An alanine, flanked by an aspartate and an arginine, offers its backbone from a loop of the target, a PRC-barrel domain-containing protein. The binder is a nanobody (VHH) modelled against this loop, the neighbouring strands and a proline-rich tail. All structures and effects on binding described here come from computation, not from experiment.

Target sequence: MVDRRLTQMHGLPVVLPDARILGIVHDVVLDEEARTCTHLFVTETTDTIIEGGMHVSIPWSWVRSISDVILLRWFPPTPIPRRPDS

Starting nanobody: QVQLVESGGALVQPGGSLRLSCAASGFTVSTNTVSWYRQAPGKEREWVAAINGLINVISYEDSVKGRFTISRDDARNTVYLQMNSLKPEDTAVYYCARHPPLRERGREYWGQGTQVTVSS

Backbone model:
């Protein structure tokens, strides 16, 4: 297991199971009572995935791995992008 | 500007193989996410496989894992889908799509599709 400082999480791309980029980690959310990480706060989100490019909080339990990117093991079903001519 | 053109679809017998090509223009496959989708008659379009060249991530839908291989040729700016051990359930029109890269707003761009038919 490799340790990582919380400041090193900033700027990592968050990648969906289908290899699309969701956005960038801005912060990590903690539960101060439990003293555990609970969410990734993700900004600069891709507007074809998150309507309006809104910021989202991703539960830590959805994370598969953390390296040069954050891979998610799961993400809620999103509408399949519409073809322009159908 | 952005274009994707699929080719390589054909009629094959169960157990056969095909290689699909997605020729891209207006963007580089090595720095973008390119995906394959498929749509069978009367069914919803479903994701099959993707390659993100910038971060070197490749991913497959469970039902094709081990049978399909996605790859790219940067010199030809083309993404491939090698399909082995084909089954009747793989029959569909296959589309490639380009997803907007990080920090770019916009929409997915789609090719016209190529028909793959697997029947005995």
């Amino acid at each position: 297991m490799v340790d990582r400082r919380l400041t090193q999480m900033h700027g990592l791309p968050v990648v969906l199971p289908d290899a699309r980029i969701l956005g960038i980690v801005h912060d990590v959310v903690l539960d101060e009572e439990a003293r555990t990480c609970t969410h990734l706060f993700v900004t600069e989100t891709t507007d074809t995935i998150i309507e309006g490019g809104m910021h989202v909080s991703i539960p830590w339990s959805w994370v598969r791995s953390i390296s040069d990117v954050i891979l998610l093991r799961w993400f809620p079903p999103t509408p399949i992008p519409r073809r322009p001519d159908s | 500007q952005v274009q994707l053109v699929e080719s390589g679809g054909a009629l094959v017998q169960p157990g056969g193989s095909l290689r699909l090509s997605c020729a891209a223009s207006g963007f580089t496959v090595s720095t973008n996410t390119v995906s394959w989708y498929r749509q069978a008659p009367g069914k919803e379009r479903e994701w099959v496989a993707a390659i993100n060249g910038l971060i070197n991530v490749i991913s497959y839908e469970d039902s094709v894992k081990g049978r399909f291989t996605i790859s790219r040729d940067d010199a030809r700016n083309t993404v491939y889908l090698q399909m082995n051990s084909l089954k009747p359930e793989d029959t569909a029109v296959y589309y490639c799509a380009r997803h907007p890269p990080l920090r770019e707003r916009g929409r997915e761009y789609w090719g016209q599709g190529t028909q793959v038919t697997v029947s005995s």

Residues are numbered sequentially along each chain, not by an antibody scheme. At the start, the binder's CDR2 hydrogen-bonds to the backbone of target Pro17 and Ala19, CDR3 reaches target Ile24 and Glu44, and the framework lies against the tail around target Pro81. Each step changes the working design, the best variant so far.

Step 1 changes binder Thr33 to Gln in CDR1 and Val57 to Leu in CDR2. Both old residues graze target Ala19, and the valine also grazes Leu71. The variant's predicted engagement with the target remains steady, and neither change is kept. Gln33 hydrogen-bonds to the Ala19 backbone and Leu57 rests on that residue, but binder Arg45 loses the tail, which may offset the gains.

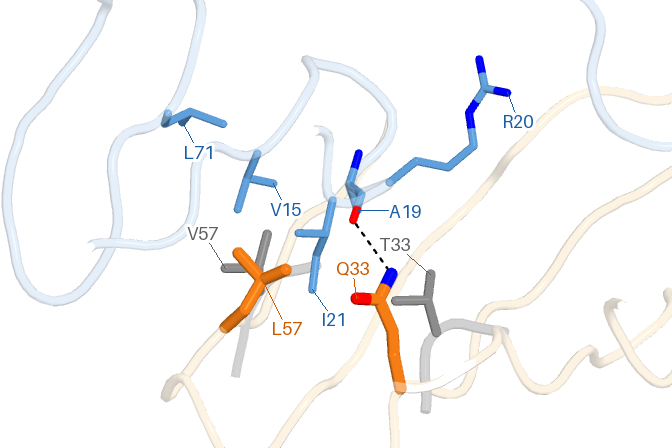
Thr33 to Gln and Val57 to Leu near target Ala19 and Leu71, with old side chains gray, new ones orange and target residues blue. These views use one predicted model apiece and draw its polar contacts as dashes; the discussion ignores those that don't recur across predictions.

Step 2 changes binder Thr33, at the edge of target Ala19, to Ile. Incorporating it is predicted to reduce affinity sharply, so it is dropped. No reliable bound structure emerges, leaving the cause unclear.

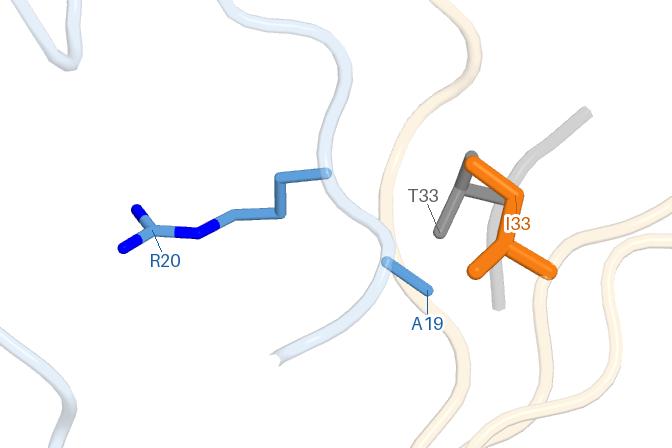
Thr33 to Ile near target Ala19 and Arg20.

Step 3 changes CDR2 Asn52, which hydrogen-bonds to the backbone of target Ala19, to Leu. This binder is expected to bind far less avidly than the working design, and Asn52 stays. The variant cannot be placed with confidence, plausibly because leucine's side chain cannot replace the amide's hydrogen bond.

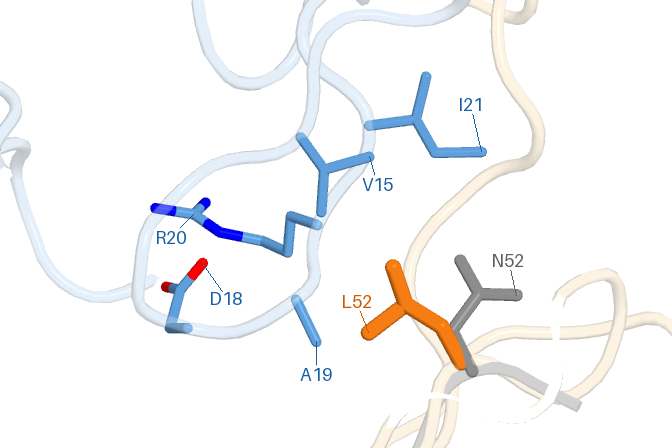
Asn52 to Leu, laid onto the earlier design's pose, near target Asp18, Ala19 and Arg20.

Step 4 changes CDR3 Glu108 to Asp. The glutamate hydrogen-bonds to target Thr48 and lies against both it and Pro81. The change is likely a wash and is not kept. The shorter aspartate scarcely reaches Thr48, which suggests that the hydrogen bond contributes little.

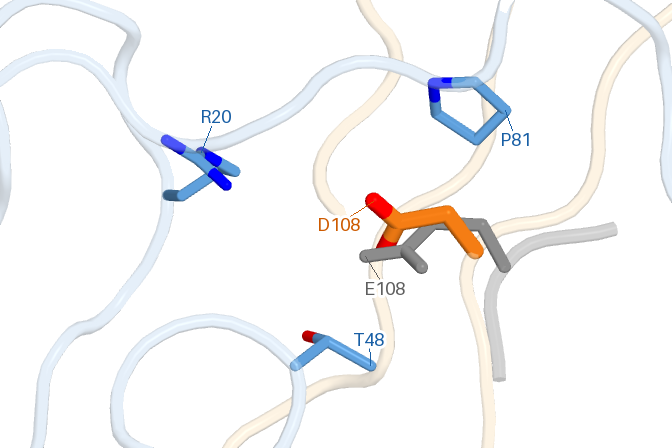
Glu108 to Asp near target Thr48 and Pro81.

Step 5 pairs Pro101 to Thr with Glu108 to Asp, both in CDR3. The proline has no lasting target contact, while the glutamate meets target Thr48 and Pro81. Modelled engagement intensifies, and both changes enter the working design. Thr101 also stays off the target, but Asp108 rests on Pro81, and binder Pro100 and Arg103 gain packing against target Thr46 and Glu44 respectively. Since Asp108 alone is neutral, replacing the proline may let the loop settle better, possibly with the aspartate's help.

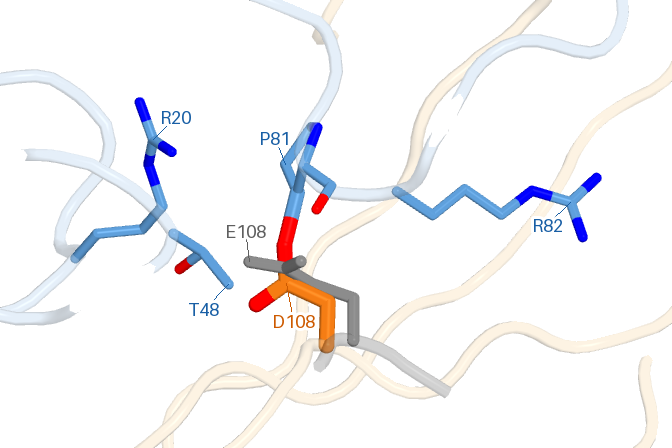
Glu108 to Asp near target Thr48, Pro81 and Arg82.

Step 6 changes CDR2 Ser59 to Thr and CDR3 Pro100 to Ser. The serine hydrogen-bonds to the backbone of target Pro17, and the proline leans on target Thr46. The pair is predicted to cut affinity severely and is discarded. No dependable pose results. Crowding at 59 or a looser CDR3 could be responsible.

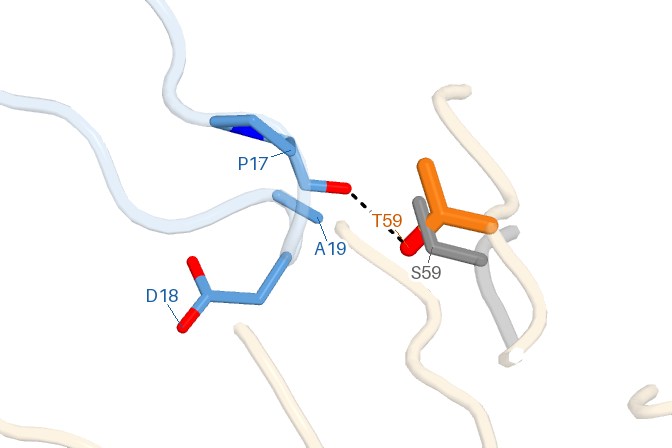
Ser59 to Thr near target Pro17, Asp18 and Ala19.

Step 7 changes CDR2 Ala50 to Asn and CDR3 Leu102 to Tyr. The alanine brushes target Asp18 and Ala19, while the leucine sits on target Pro13 and Ile24. The variant is expected to bind much less avidly, so the working design stands. Its placement is uncertain, and either larger, more polar side chain might fit poorly.

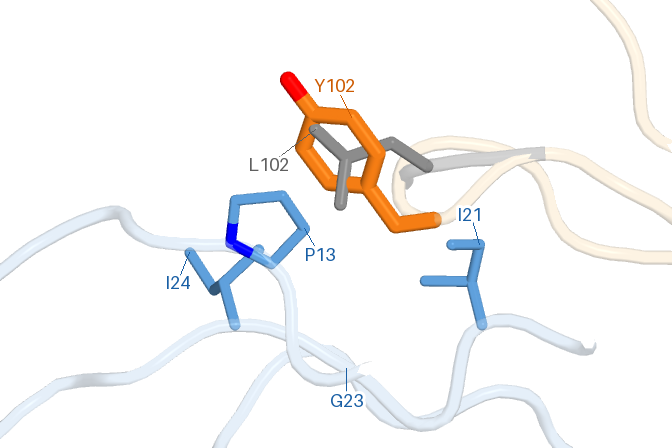
Leu102 to Tyr near target Pro13, Ile21 and Ile24.

Step 8 changes binder Thr101, which has no steady contact, to Val, and Leu102, on target Pro13 and Ile24, to Phe. This is likely a major setback and is not kept. The modelling finds no convincing complex. Both new residues are nonpolar, so hydrophobicity alone seems insufficient here.

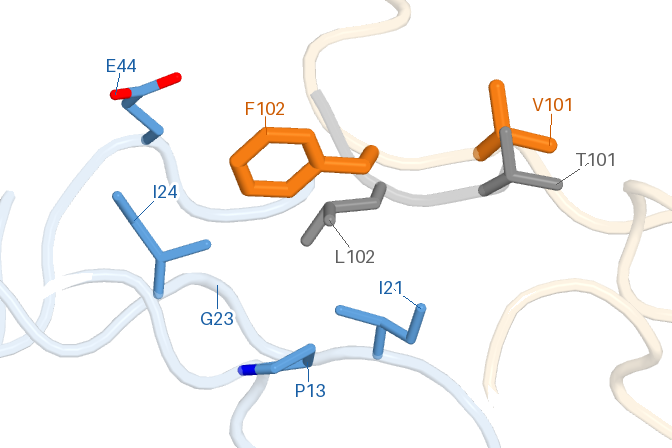
Leu102 to Phe and Thr101 to Val near target Pro13, Ile24 and Glu44.

Step 9 changes binder Val57, just touching target Ala19, to Thr, and Pro100, against target Thr46, to Gly. Predicted engagement fades drastically, and both are dropped. There is no trustworthy pose to inspect. Glycine may make CDR3 too flexible, although the polar threonine could also contribute.

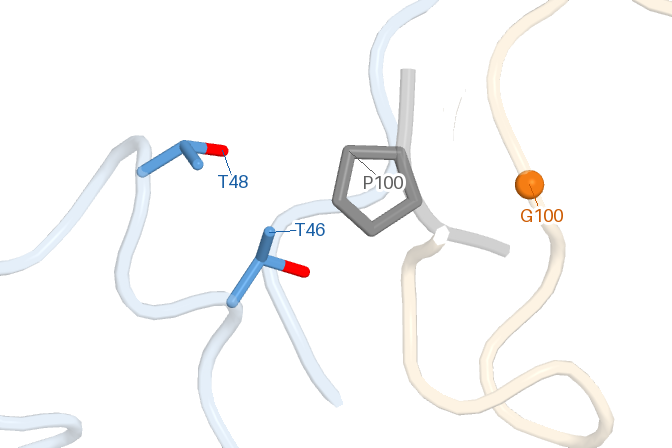
Pro100 to Gly near target Thr46 and Thr48.

Step 10 changes CDR2 Ile55, which lies on target Val15 and Val69, to Pro. Incorporating proline is not expected to alter affinity, and Ile55 remains. The ring keeps both contacts and adds target Ile21, suggesting that this patch accepts different nonpolar shapes.

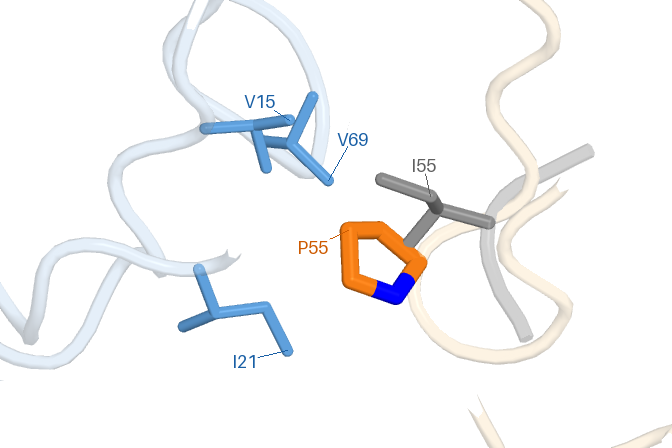
Ile55 to Pro near target Val15, Ile21 and Val69.

Step 11 changes binder Ser59 to Arg and CDR3 Arg103 to Tyr. Ser59 bonds to the target's Pro17 backbone, while Arg103 lies along target Ile24 and forms a salt bridge with Glu44. The variant is predicted to bind less avidly and is set aside. Arg59 retains the backbone bond and adds packing on target Ala19 and Leu71, but approaches target Arg64. Tyr103 preserves the packing without the salt bridge. Repulsion between the arginines, the lost charge pair or both may explain the decline.

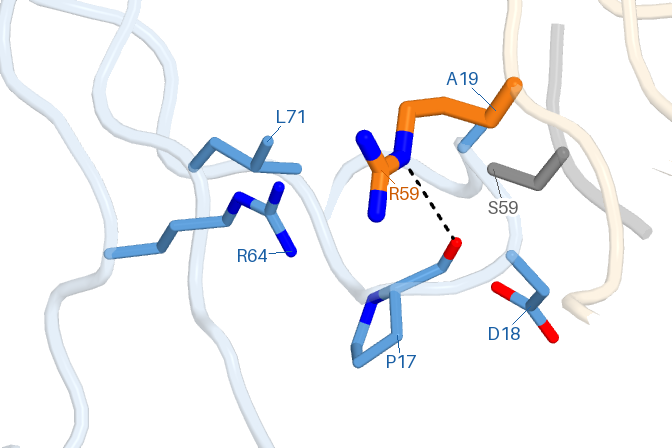
Ser59 to Arg near target Pro17, Arg64 and Leu71.

Step 12 changes Arg103 to Lys and Arg105 to His in CDR3, where the arginines form salt bridges with target Glu44 and Asp47 respectively. The pair is likely a large setback and is rejected. No clear binding mode appears. Lysine keeps the charge but may lack arginine's reach, though its effect cannot be separated from the histidine's.

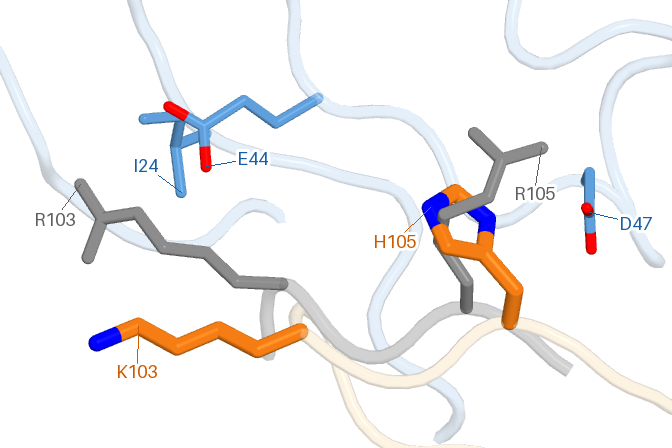
Arg103 to Lys and Arg105 to His near target Ile24, Glu44 and Asp47.

Step 13 changes binder Leu102, on target Pro13 and Ile24, to Val, and Asp108, on target Pro81, to Ile. Computed engagement falls steeply, and neither is retained. The bound arrangement is unresolved. Valine may be too short for the leucine's patch, or isoleucine may suit position 108 poorly.

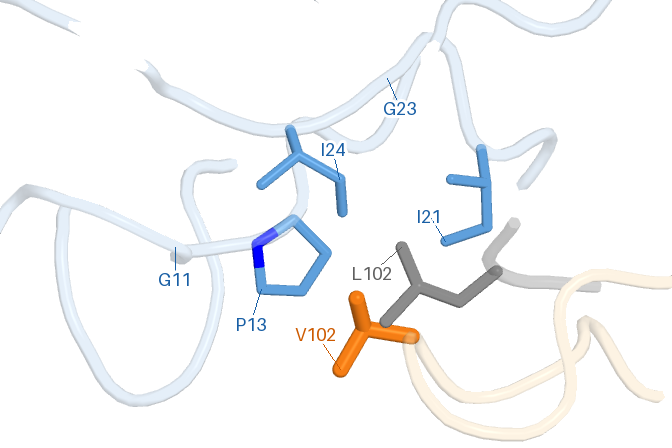
Leu102 to Val near target Pro13, Ile21 and Ile24.

Step 14 changes binder Ala50 to Val and CDR3 Arg107 to Ala. The old contacts are glancing, Ala50 with target Asp18 and Ala19, and Arg107 with target Thr48. Incorporating both is predicted to reduce affinity greatly, so they are dropped. No credible pose emerges, and such light contacts do not explain the loss.

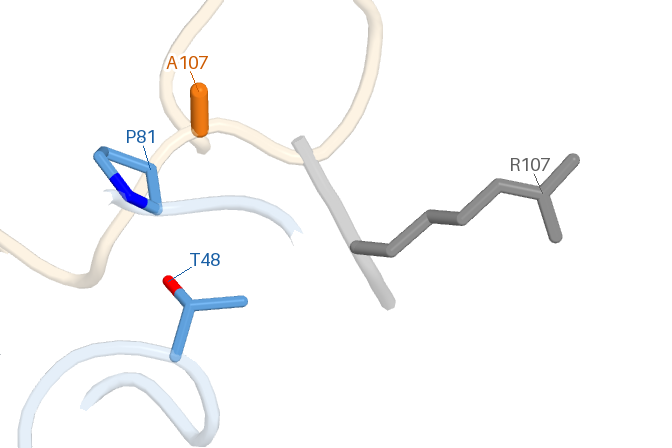
Arg107 to Ala, laid onto the earlier design's pose, near target Thr48 and Pro81.

Step 15 changes only binder Leu102, seated on target Pro13 and Ile24, to Tyr. This binder is expected to bind less avidly than the working design, and leucine stays. The ring meets target Ile21, Gly23 and Ile24 but leaves Pro13, while binder Pro100 and Arg103 lose the packing gained in step 5. Its bulk may displace the loop. The larger loss in step 7 suggests that Asn50 does additional harm there.

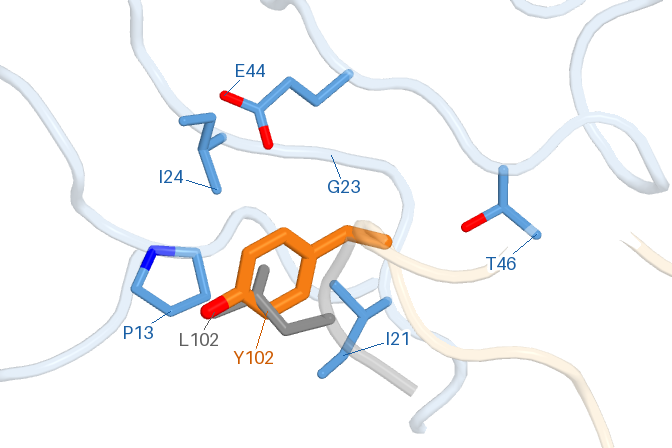
Leu102 to Tyr near target Pro13, Ile21, Gly23 and Ile24.

Step 16 changes binder Ile55, on target Val15 and Val69, to Val, and Arg105, paired with target Asp47, to Asn. This is likely an improvement, and both join the working design. Val55 keeps only Val69, and Asn105 just skims target Thr45 and Asp47. In the framework, however, the binder's own Glu44 forms a salt bridge with target Arg82, and binder Arg45 recovers a hydrogen bond to the target's Pro81 backbone. A small shift in seating may outweigh the local losses, though neither change can be credited alone.

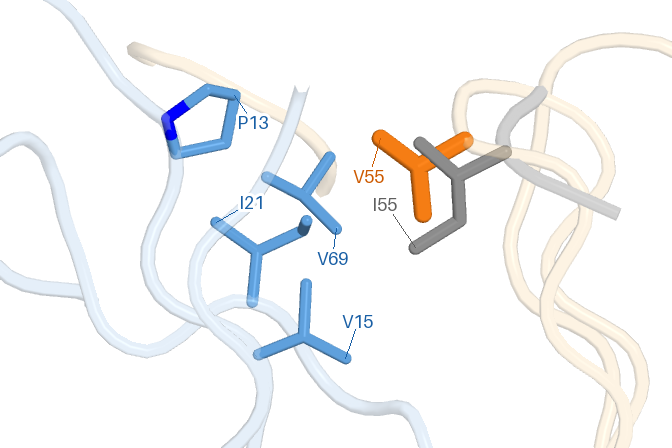
Ile55 to Val near target Val15, Ile21 and Val69.

Step 17 changes binder Thr33, which now rests against target Arg20, to Ile. Predicted engagement intensifies, and the change is kept. Ile33 holds Arg20 and reaches target Ile21, which binder Leu102 now also contacts, although the salt bridge to target Arg82 disappears. A more continuous nonpolar contact probably helps. The same change fares very badly in step 2, so its value appears to depend on the changes adopted since.

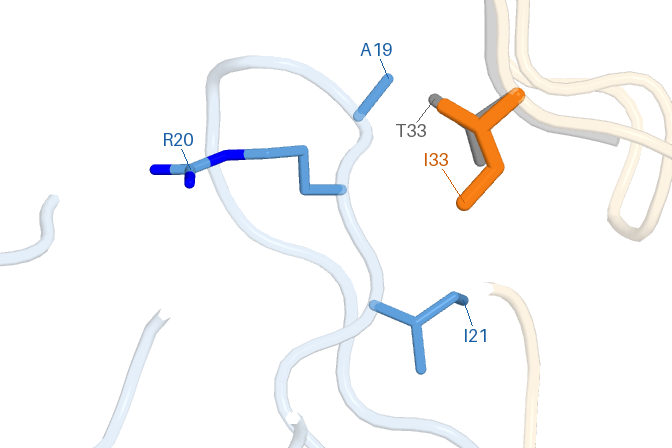
Thr33 to Ile near target Ala19, Arg20 and Ile21.

The best design overall carries Thr33 to Ile, Ile55 to Val, Pro101 to Thr, Arg105 to Asn and Glu108 to Asp. It is predicted to bind far better than the start, with moderate confidence in its modelled interface.

Final nanobody: QVQLVESGGALVQPGGSLRLSCAASGFTVSTNIVSWYRQAPGKEREWVAAINGLVNVISYEDSVKGRFTISRDDARNTVYLQMNSLKPEDTAVYYCARHPTLRENGRDYWGQGTQVTVSS

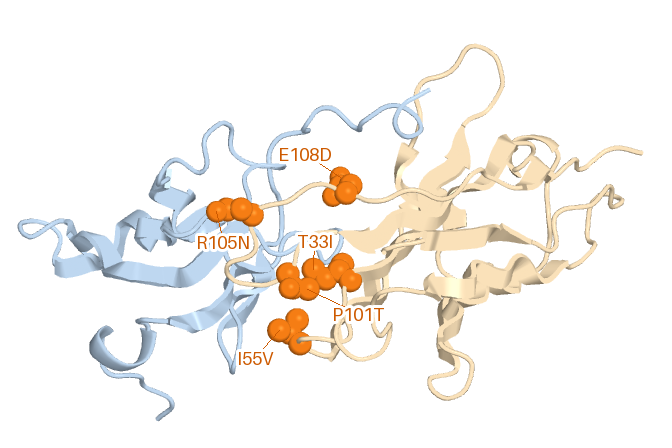
The whole final complex, with the target pale blue, the binder pale orange and side chains that differ from the start as orange spheres.

The predictions favor aliphatic side chains over the target's nonpolar surface. Binder Leu102 covers target Pro13, Ile21 and Ile24, and every variant with an aromatic residue or valine there fares worse, although only tyrosine is tested alone. Binder position 55 accepts several compact nonpolar residues against target Val69, while Ile33 helps only with the other adopted changes in place.

The favored polar contacts are binder Asn52 and Ser59 on the backbone of target Ala19 and Pro17, and binder Arg103 paired with target Glu44. The salt bridge to target Asp47 seems dispensable. In the binder framework, Tyr37, Arg45, Trp110 and Gln112 hold the tail and Trp47 meets target Asp18, though none is varied.

The predictions argue most directly against leucine at binder position 52 and tyrosine at 102. On the weaker evidence of paired changes, they also favor threonine over proline at 101, and discourage enlarging Ala50, replacing Pro100 or Arg103, or bringing a positive charge near target Arg64.